The site on this PTS EIIB type-1 domain-containing protein posed a mixed chemical problem. Its strands exposed greasy valines and a methionine beside arginines and a glutamine, so a binder had to cover nonpolar surface without stranding polar groups away from water.

Target sequence: MASKAEKIVAGLGGIENIEEVEGCITRLRTEVSDASLVDEAALKAAGAHGVVKMGTAIQVVIGTDADPIAAEIEDMM

Starting minibinder, 75 residues: HLSSAEIRRRQAEKIEQAKKMTDAKGAAQFRHDFGVAMIGHVTTEADKRAFIAFMDRMSALIRKIKAEQERRANQ

Structure prediction before any mutation:
């Protein structure tokens, strides 16, 4: 079964689509290469409470596990 | 539902409430709960920018609260 971090990566379009990720308390701040690959429904299914897309800057409201999740994603990069 | 003006008024209110908080974990939950309640009302590019700015401003306050908590614990 995929981890929460792995599910978030899939929703962001795969690890190769992620240029930057930063944990910000209960929010993931991300920059992606191709915003059209971002699947908001998949992110919500992975546990995101909401997603804000501004061009290639993708903000994911995830909860108090944001920093551990960001660290896991950074390790995949 | 909510107008942009009402969203901004509520954001400003939450900032003022957070300035009085002394527990970083509580402030983080406070911001999270408000963000979840408001994110569905954030649809225009201007409202998205304001929401992100609000979240960033709250992050700075929470970090300040955490630093103050650490200083008190070390006295």
């Amino acid at each position: 079964m995929a981890s929460k971090a792995e599910k978030i990566v899939a929703g962001l379009g795969g690890i190769e689509n992620i240029e930057e990720v930063e944990g910000c308390i209960t929010r993931l701040r991300t920059e992606v290469s191709d915003a059209s690959l971002v699947d908001e429904a998949a992110l919500k299914a992975a546990g995101a409470h909401g997603v804000v897309k501004m061009g290639t800057a993708i903000q994911v409201v995830i909860g108090t596990d944001a920093d551990p999740i960001a660290a896991e994603i950074e390790d995949m990069m | 539902h909510l107008s942009s003006a009402e969203i901004r008024r509520r954001q400003a209110e939450k900032i003022e409430q957070a300035k009085k908080m002394t527990d970083a974990k509580g402030a983080a939950q406070f911001r999270h709960d408000f963000g979840v309640a408001m994110i569905g009302h954030v649809t225009t590019e201007a409202d998205k920018r304001a929401f992100i700015a609000f979240m960033d401003r709250m992050s700075a306050l929470i970090r300040k609260i955490k630093a103050e908590q650490e200083r008190r614990a070390n006295q």

Every structure and binding outcome here was computed, and none came from measurement.

The binder initially met the site with helices 2 and 3. Helix 2 reached the target's loop at Ile25 and Thr26 and its strand from His49 to Val52, while helix 3 ran from target Met54 past Arg27 to Ile25. Each variant made one swap in the incumbent, the best design so far, and only improvements were carried forward.

The first variant changed lysine 48 to threonine in helix 3. The lysine had rested against target Val52 and Met54 and hydrogen-bonded to the backbone of Lys53. The variant was predicted to underperform the incumbent. It could not be placed reliably on the target, perhaps because threonine was too short to reach that backbone.

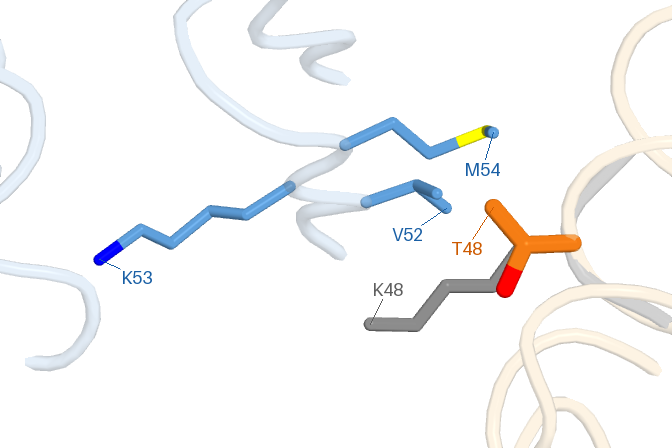
Lysine 48 (old side chain, gray) to threonine (new, orange), overlaid on the earlier pose beside target Val52, Lys53 and Met54 (blue). Each close-up shows one of several predicted models, with close polar atoms joined by dashes; only those that persist from model to model count as bonds in the text.

In helix 2, alanine 28 to glutamine enlarged a residue that had only grazed target Ile25 and Thr26. Introducing it lowered the predicted affinity. No dependable binding arrangement emerged, and a plausible reading was that the loop left little room for a longer side chain.

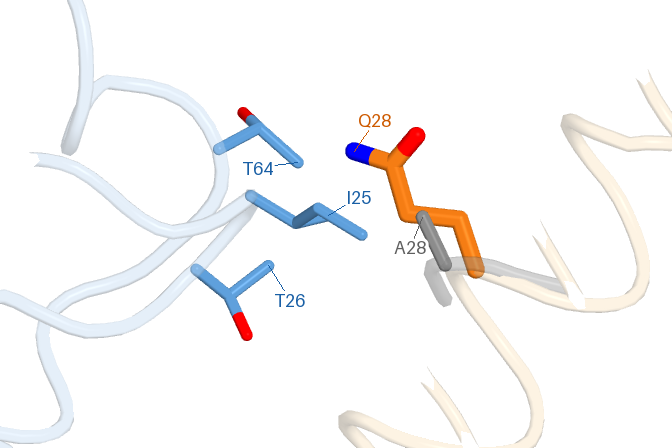
Alanine 28 to glutamine, near target Ile25, Thr26 and Thr64.

Lysine 48 to glutamate reversed the charge lying along target Val52, Lys53 and Met54. With this swap, the modelled grip was far worse. The binder's placement was uncertain, but a carboxylate could not have donated lysine's hydrogen bond and might have been repelled by a backbone carbonyl.

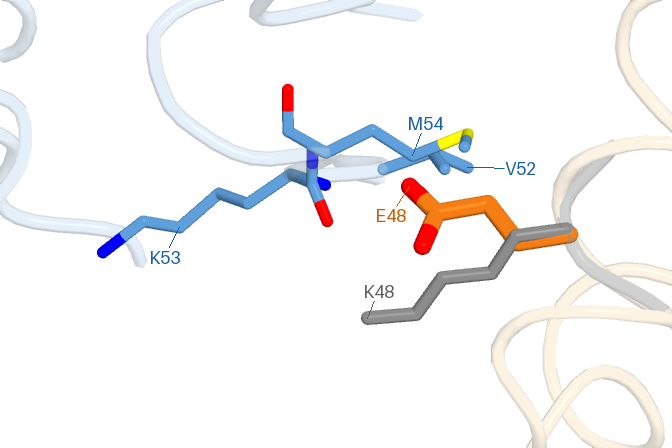
Lysine 48 to glutamate, overlaid on the earlier pose beside target Val52, Lys53 and Met54.

Arginine 49 to lysine altered a helix 3 residue that leaned on target Met54. In the prediction, this variant performed like the incumbent, so arginine stayed. Lysine kept the contact, suggesting that either hydrocarbon stem could serve in this setting.

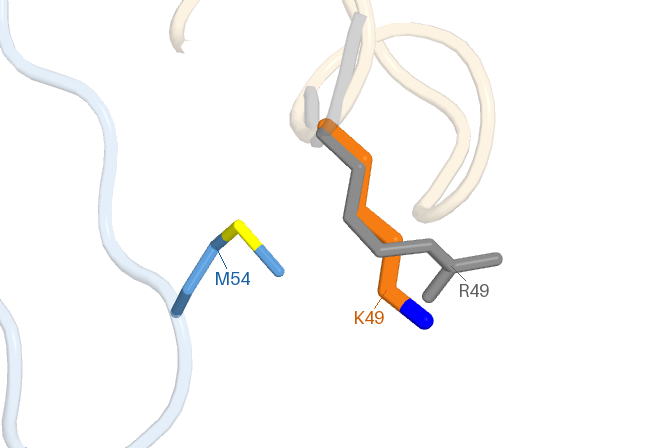
Arginine 49 to lysine, beside target Met54.

Aspartate 56 to tryptophan replaced helix 3's salt-bridge partner for target Arg27. The swap sharply lowered the computed affinity. No convincing complex formed, possibly because a complementary charge had been lost, a bulky ring added, or both.

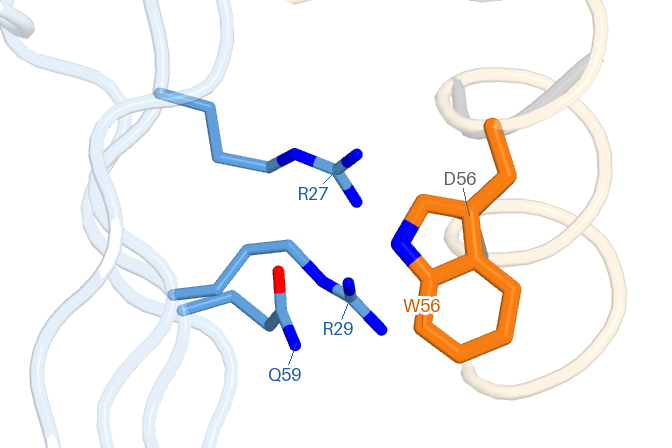
Aspartate 56 to tryptophan, overlaid on the earlier pose near target Arg27, Arg29 and Gln59.

Next door, methionine 55 to histidine changed a side chain that lay against target Arg27. With histidine, the binder was expected to hold far less well. Its position could not be settled. Flexible, nonpolar methionine probably followed the arginine's surface better than a rigid, polar ring could.

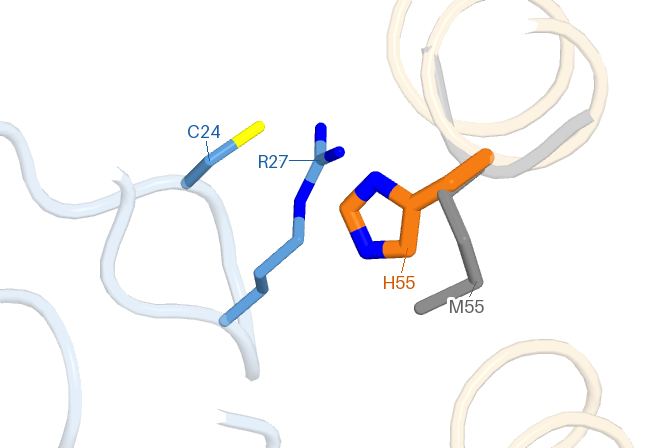
Methionine 55 to histidine, overlaid on the earlier pose near target Cys24 and Arg27.

Isoleucine 52 to threonine put a hydroxyl where helix 3 touched target Met54 and Gln59. The variant was predicted to outperform the incumbent and took its place. Thr52 gave up the methionine contact but stayed against target Gln59 and hydrogen-bonded to it. Satisfying that amide was apparently worth more than the lost nonpolar packing.

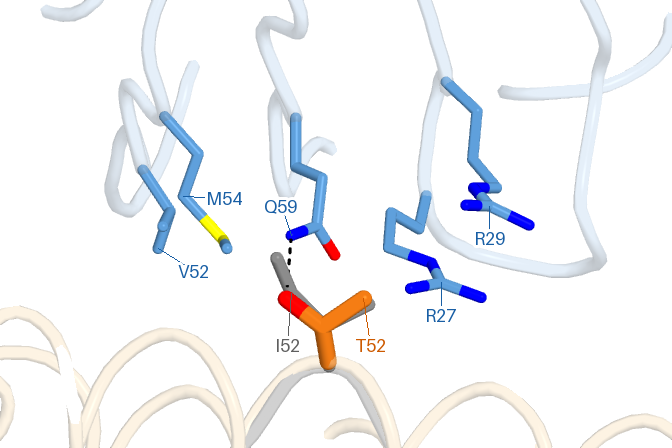
Isoleucine 52 to threonine, with target Met54, Gln59 and their neighbours.

Arginine 49 to lysine was then tried with Thr52 present, where the arginine only brushed target Met54. Introducing it greatly lowered the predicted affinity. The binder found no reliable placement, which so faint a contact did not explain. A swap tolerated in one design evidently need not be tolerated in a close relative.

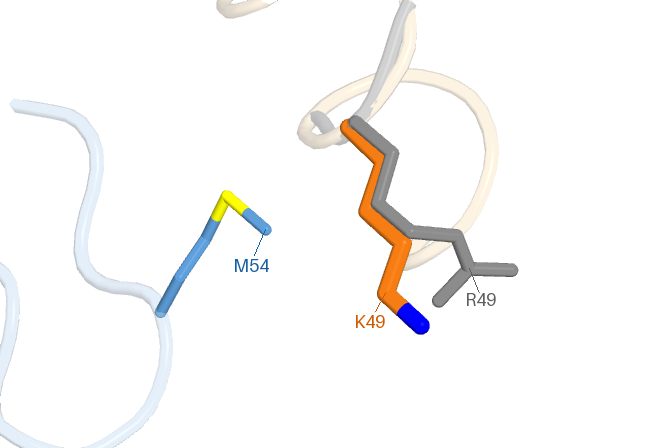
Arginine 49 to lysine, overlaid on the earlier pose beside target Met54.

Methionine 55 to glutamine offered a side chain of similar length at the contact with target Arg27. With it, the modelled grip weakened. Glutamine still lay against the arginine, so the contacts alone gave no reason, though both replacements suggested a preference for nonpolar surface here.

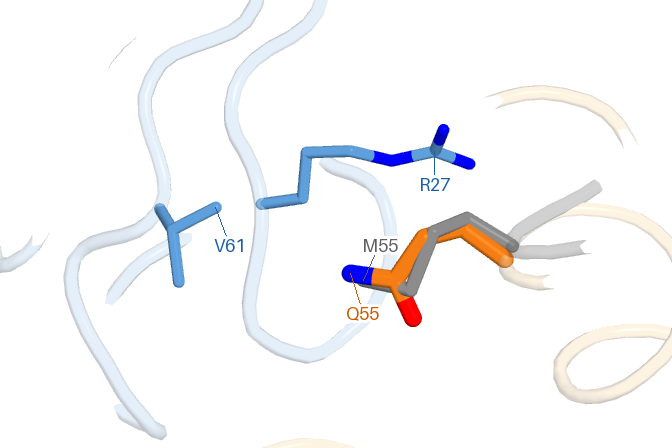
Methionine 55 to glutamine, near target Arg27 and Val61.

Arginine 31 to lysine kept a positive charge on helix 2. The arginine had hydrogen-bonded to the target's Cys24 backbone and Thr26, touched Ile25, and sat near the like charge of Arg27. The variant far outperformed the incumbent in the prediction and replaced it. Lys31 kept both hydrogen bonds and the nearby like charge, but its packing moved from target Ile25 to Thr26. Elsewhere, binder His32 gained contact with target Gly63, binder Phe51 met target Val61, and binder Ser59 hydrogen-bonded to the target's Cys24 backbone. The slimmer lysine may have let both helices seat more closely.

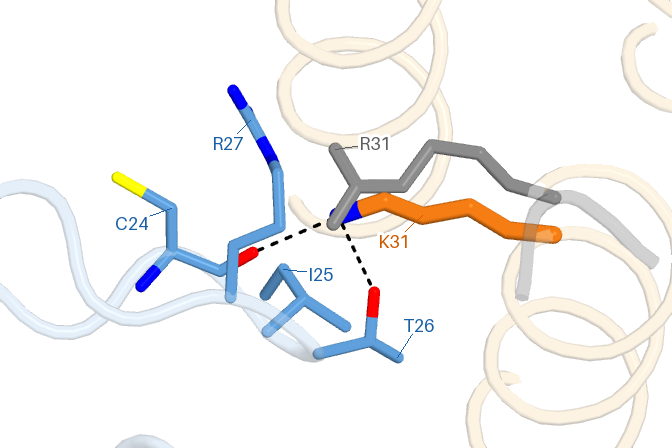
Arginine 31 to lysine, beside target Cys24, Ile25, Thr26 and Arg27.

Alanine 28 to lysine lengthened a residue that now skimmed target Ile25, Thr26 and Thr64. This swap cut the expected affinity steeply. As with glutamine, no trustworthy arrangement emerged. Crowding was again plausible, perhaps aggravated by another positive charge near the target's arginines.

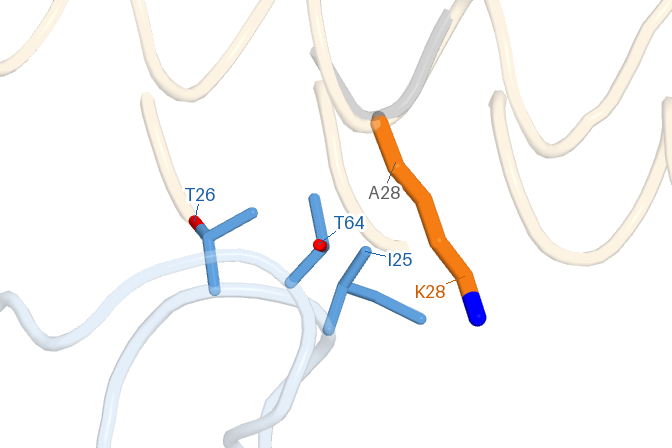
Alanine 28 to lysine, overlaid on the earlier pose near target Ile25, Thr26 and Thr64.

Histidine 32 to leucine removed a helix 2 ring nestled against target Thr26, His49 and Gly63. With leucine, the predicted grip was about the same, and histidine was retained. Leucine lost target His49 but kept the other contacts, suggesting that filling the space mattered more than the ring's polarity.

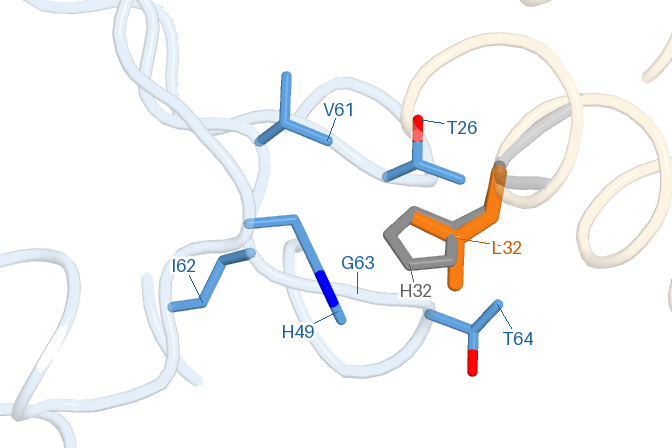
Histidine 32 to leucine, among target residues including Thr26, His49 and Gly63.

Isoleucine 62 to glutamine made helix 3 polar where it met target Ile25. The variant was computed to underperform the incumbent. Gln62 still touched that residue and binder Arg63 joined it, while binder Lys31 lost its packing against target Thr26. An amide was probably a poorer partner for the target's hydrocarbon side chain.

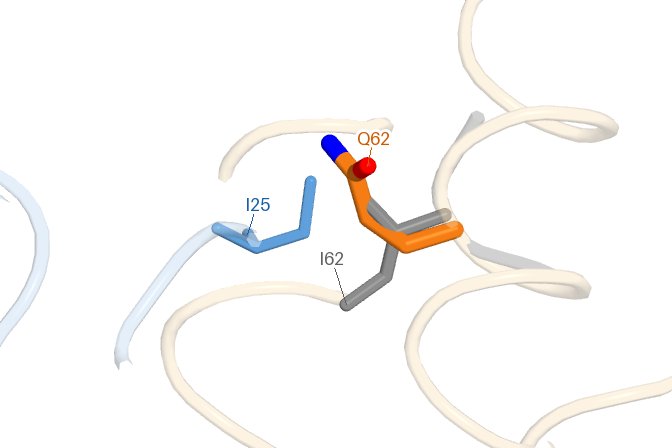
Isoleucine 62 to glutamine, beside target Ile25.

Threonine 52 to isoleucine put the original residue back in place of the hydrogen-bond partner of target Gln59. Introducing it lowered the predicted affinity. Isoleucine touched target Met54 and Gln59 but could not make the bond, supporting the earlier reading now that Lys31 was present too.

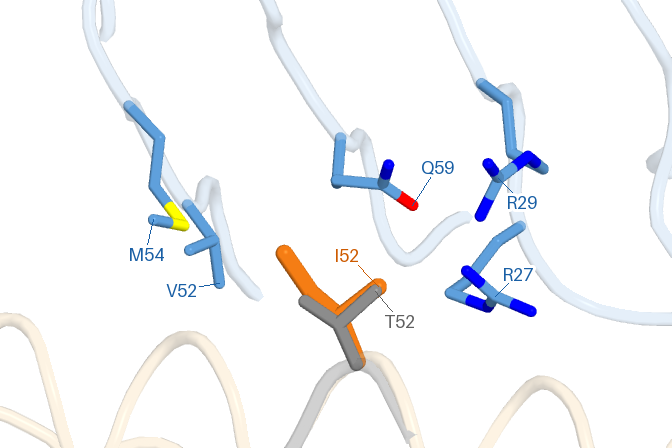
Threonine 52 to isoleucine, with target Met54, Gln59 and their neighbours.

Serine 59 to glycine changed the helix 3 residue that hydrogen-bonded to the target's Cys24 backbone. With glycine, the modelled grip was far worse. The position made no lasting contact with the target. Losing the bond probably contributed, and glycine's flexibility may also have loosened the helix.

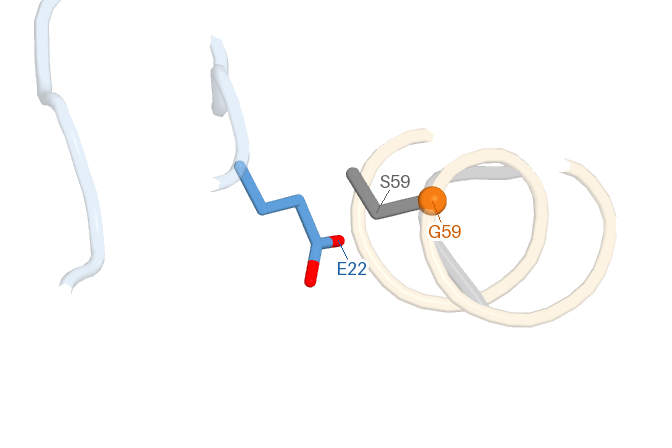
Serine 59 to glycine, with the old binder overlaid on the new pose and target Glu22 drawn.

Histidine 32 to threonine shortened the side chain set against target Thr26, His49 and Gly63. The variant was predicted to fall far below the incumbent. Threonine only grazed those residues and target Thr64, although binder Ile39 gained contact with target Val51. Since leucine had been tolerated, threonine likely lacked the bulk and reach to fill this space.

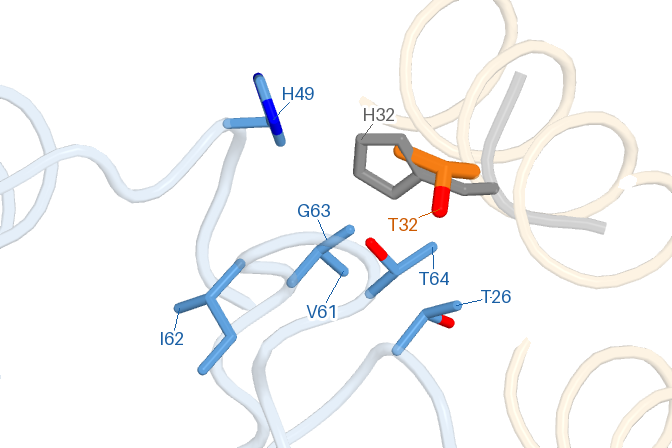
Histidine 32 to threonine, among target residues including Thr26, His49, Gly63 and Thr64.

Serine 59 to aspartate placed a negative charge where serine had bonded to the target's Cys24 backbone. Introducing it raised the predicted affinity, and this variant became the incumbent. Asp59 traded that bond for packing against target Ile25 and a salt bridge with target Arg27. Unlike glycine, it supplied new interactions, and the charge pairing probably outweighed what was lost.

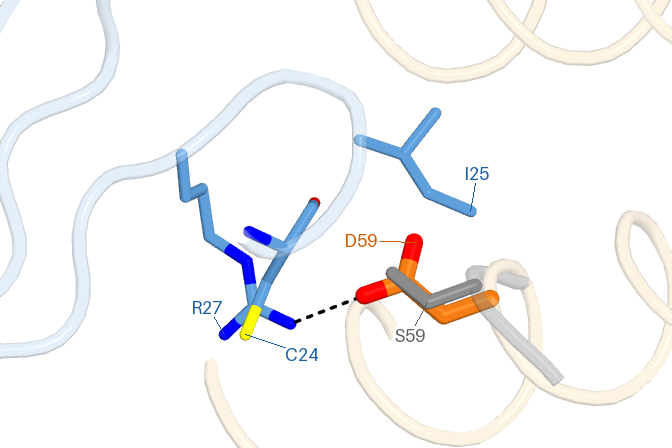
Serine 59 to aspartate, beside target Cys24, Ile25 and Arg27.

Lysine 31 to leucine removed both the like charge near target Arg27 and the amine that bonded to the target's Cys24 backbone and Thr26. With leucine, the binder was expected to grip less well. Leu31 made only glancing contact with target Thr26, and binder Ile39 lost its packing against target Val52 and Val61. The hydrogen bonds seemed to be worth more than any relief from repulsion.

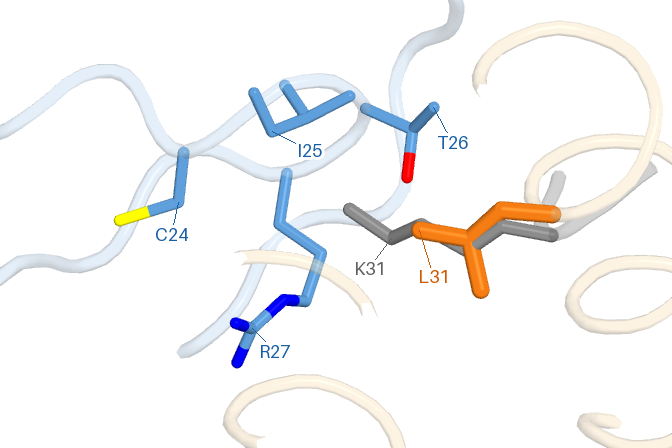
Lysine 31 to leucine, beside target Cys24, Ile25, Thr26 and Arg27.

The best design overall combined isoleucine 52 to threonine, arginine 31 to lysine and serine 59 to aspartate. It was predicted to bind far better than the start, with a confidently modelled interface.

Final sequence: HLSSAEIRRRQAEKIEQAKKMTDAKGAAQFKHDFGVAMIGHVTTEADKRAFTAFMDRMDALIRKIKAEQERRANQ

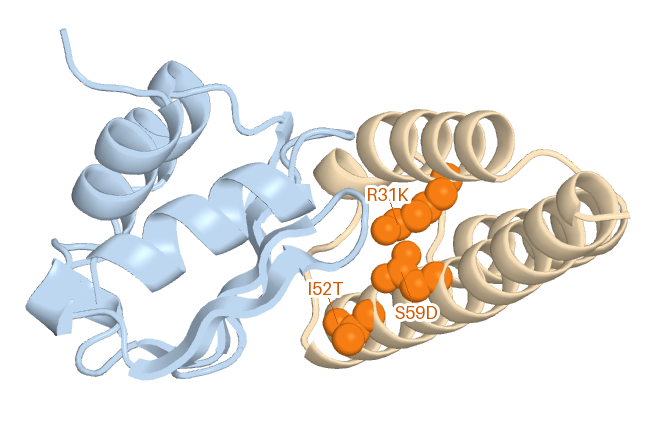
The final complex, with the target pale blue, the binder pale orange and side chains that differ from the start as orange spheres.

Taken together, the predictions favored specific partners for the target's polar groups. On the binder, these were Lys31 for the target's Cys24 backbone and Thr26, Lys48 for its Lys53 backbone, and Thr52 for its Gln59. Acidic side chains suited the target's arginines, with binder Asp56 pairing with both Arg27 and Arg29 in the final model and binder Asp59 with Arg27.

Around these, the predictions favored nonpolar Met55 against target Arg27, Ile62 against target Ile25, and the bulk of histidine or leucine at binder position 32. Binder Val36, Ile39 and Phe51 covered the target's strands, though no swap tested them. The changes to avoid were long side chains at binder position 28, small ones at 32, polar ones at 55 or 62, glycine at 59, tryptophan at 56, and loss of the hydrogen bonds at 31, 48 or 52. Binder Arg49 was best left alone, since even lysine carried a large predicted cost once Thr52 was present.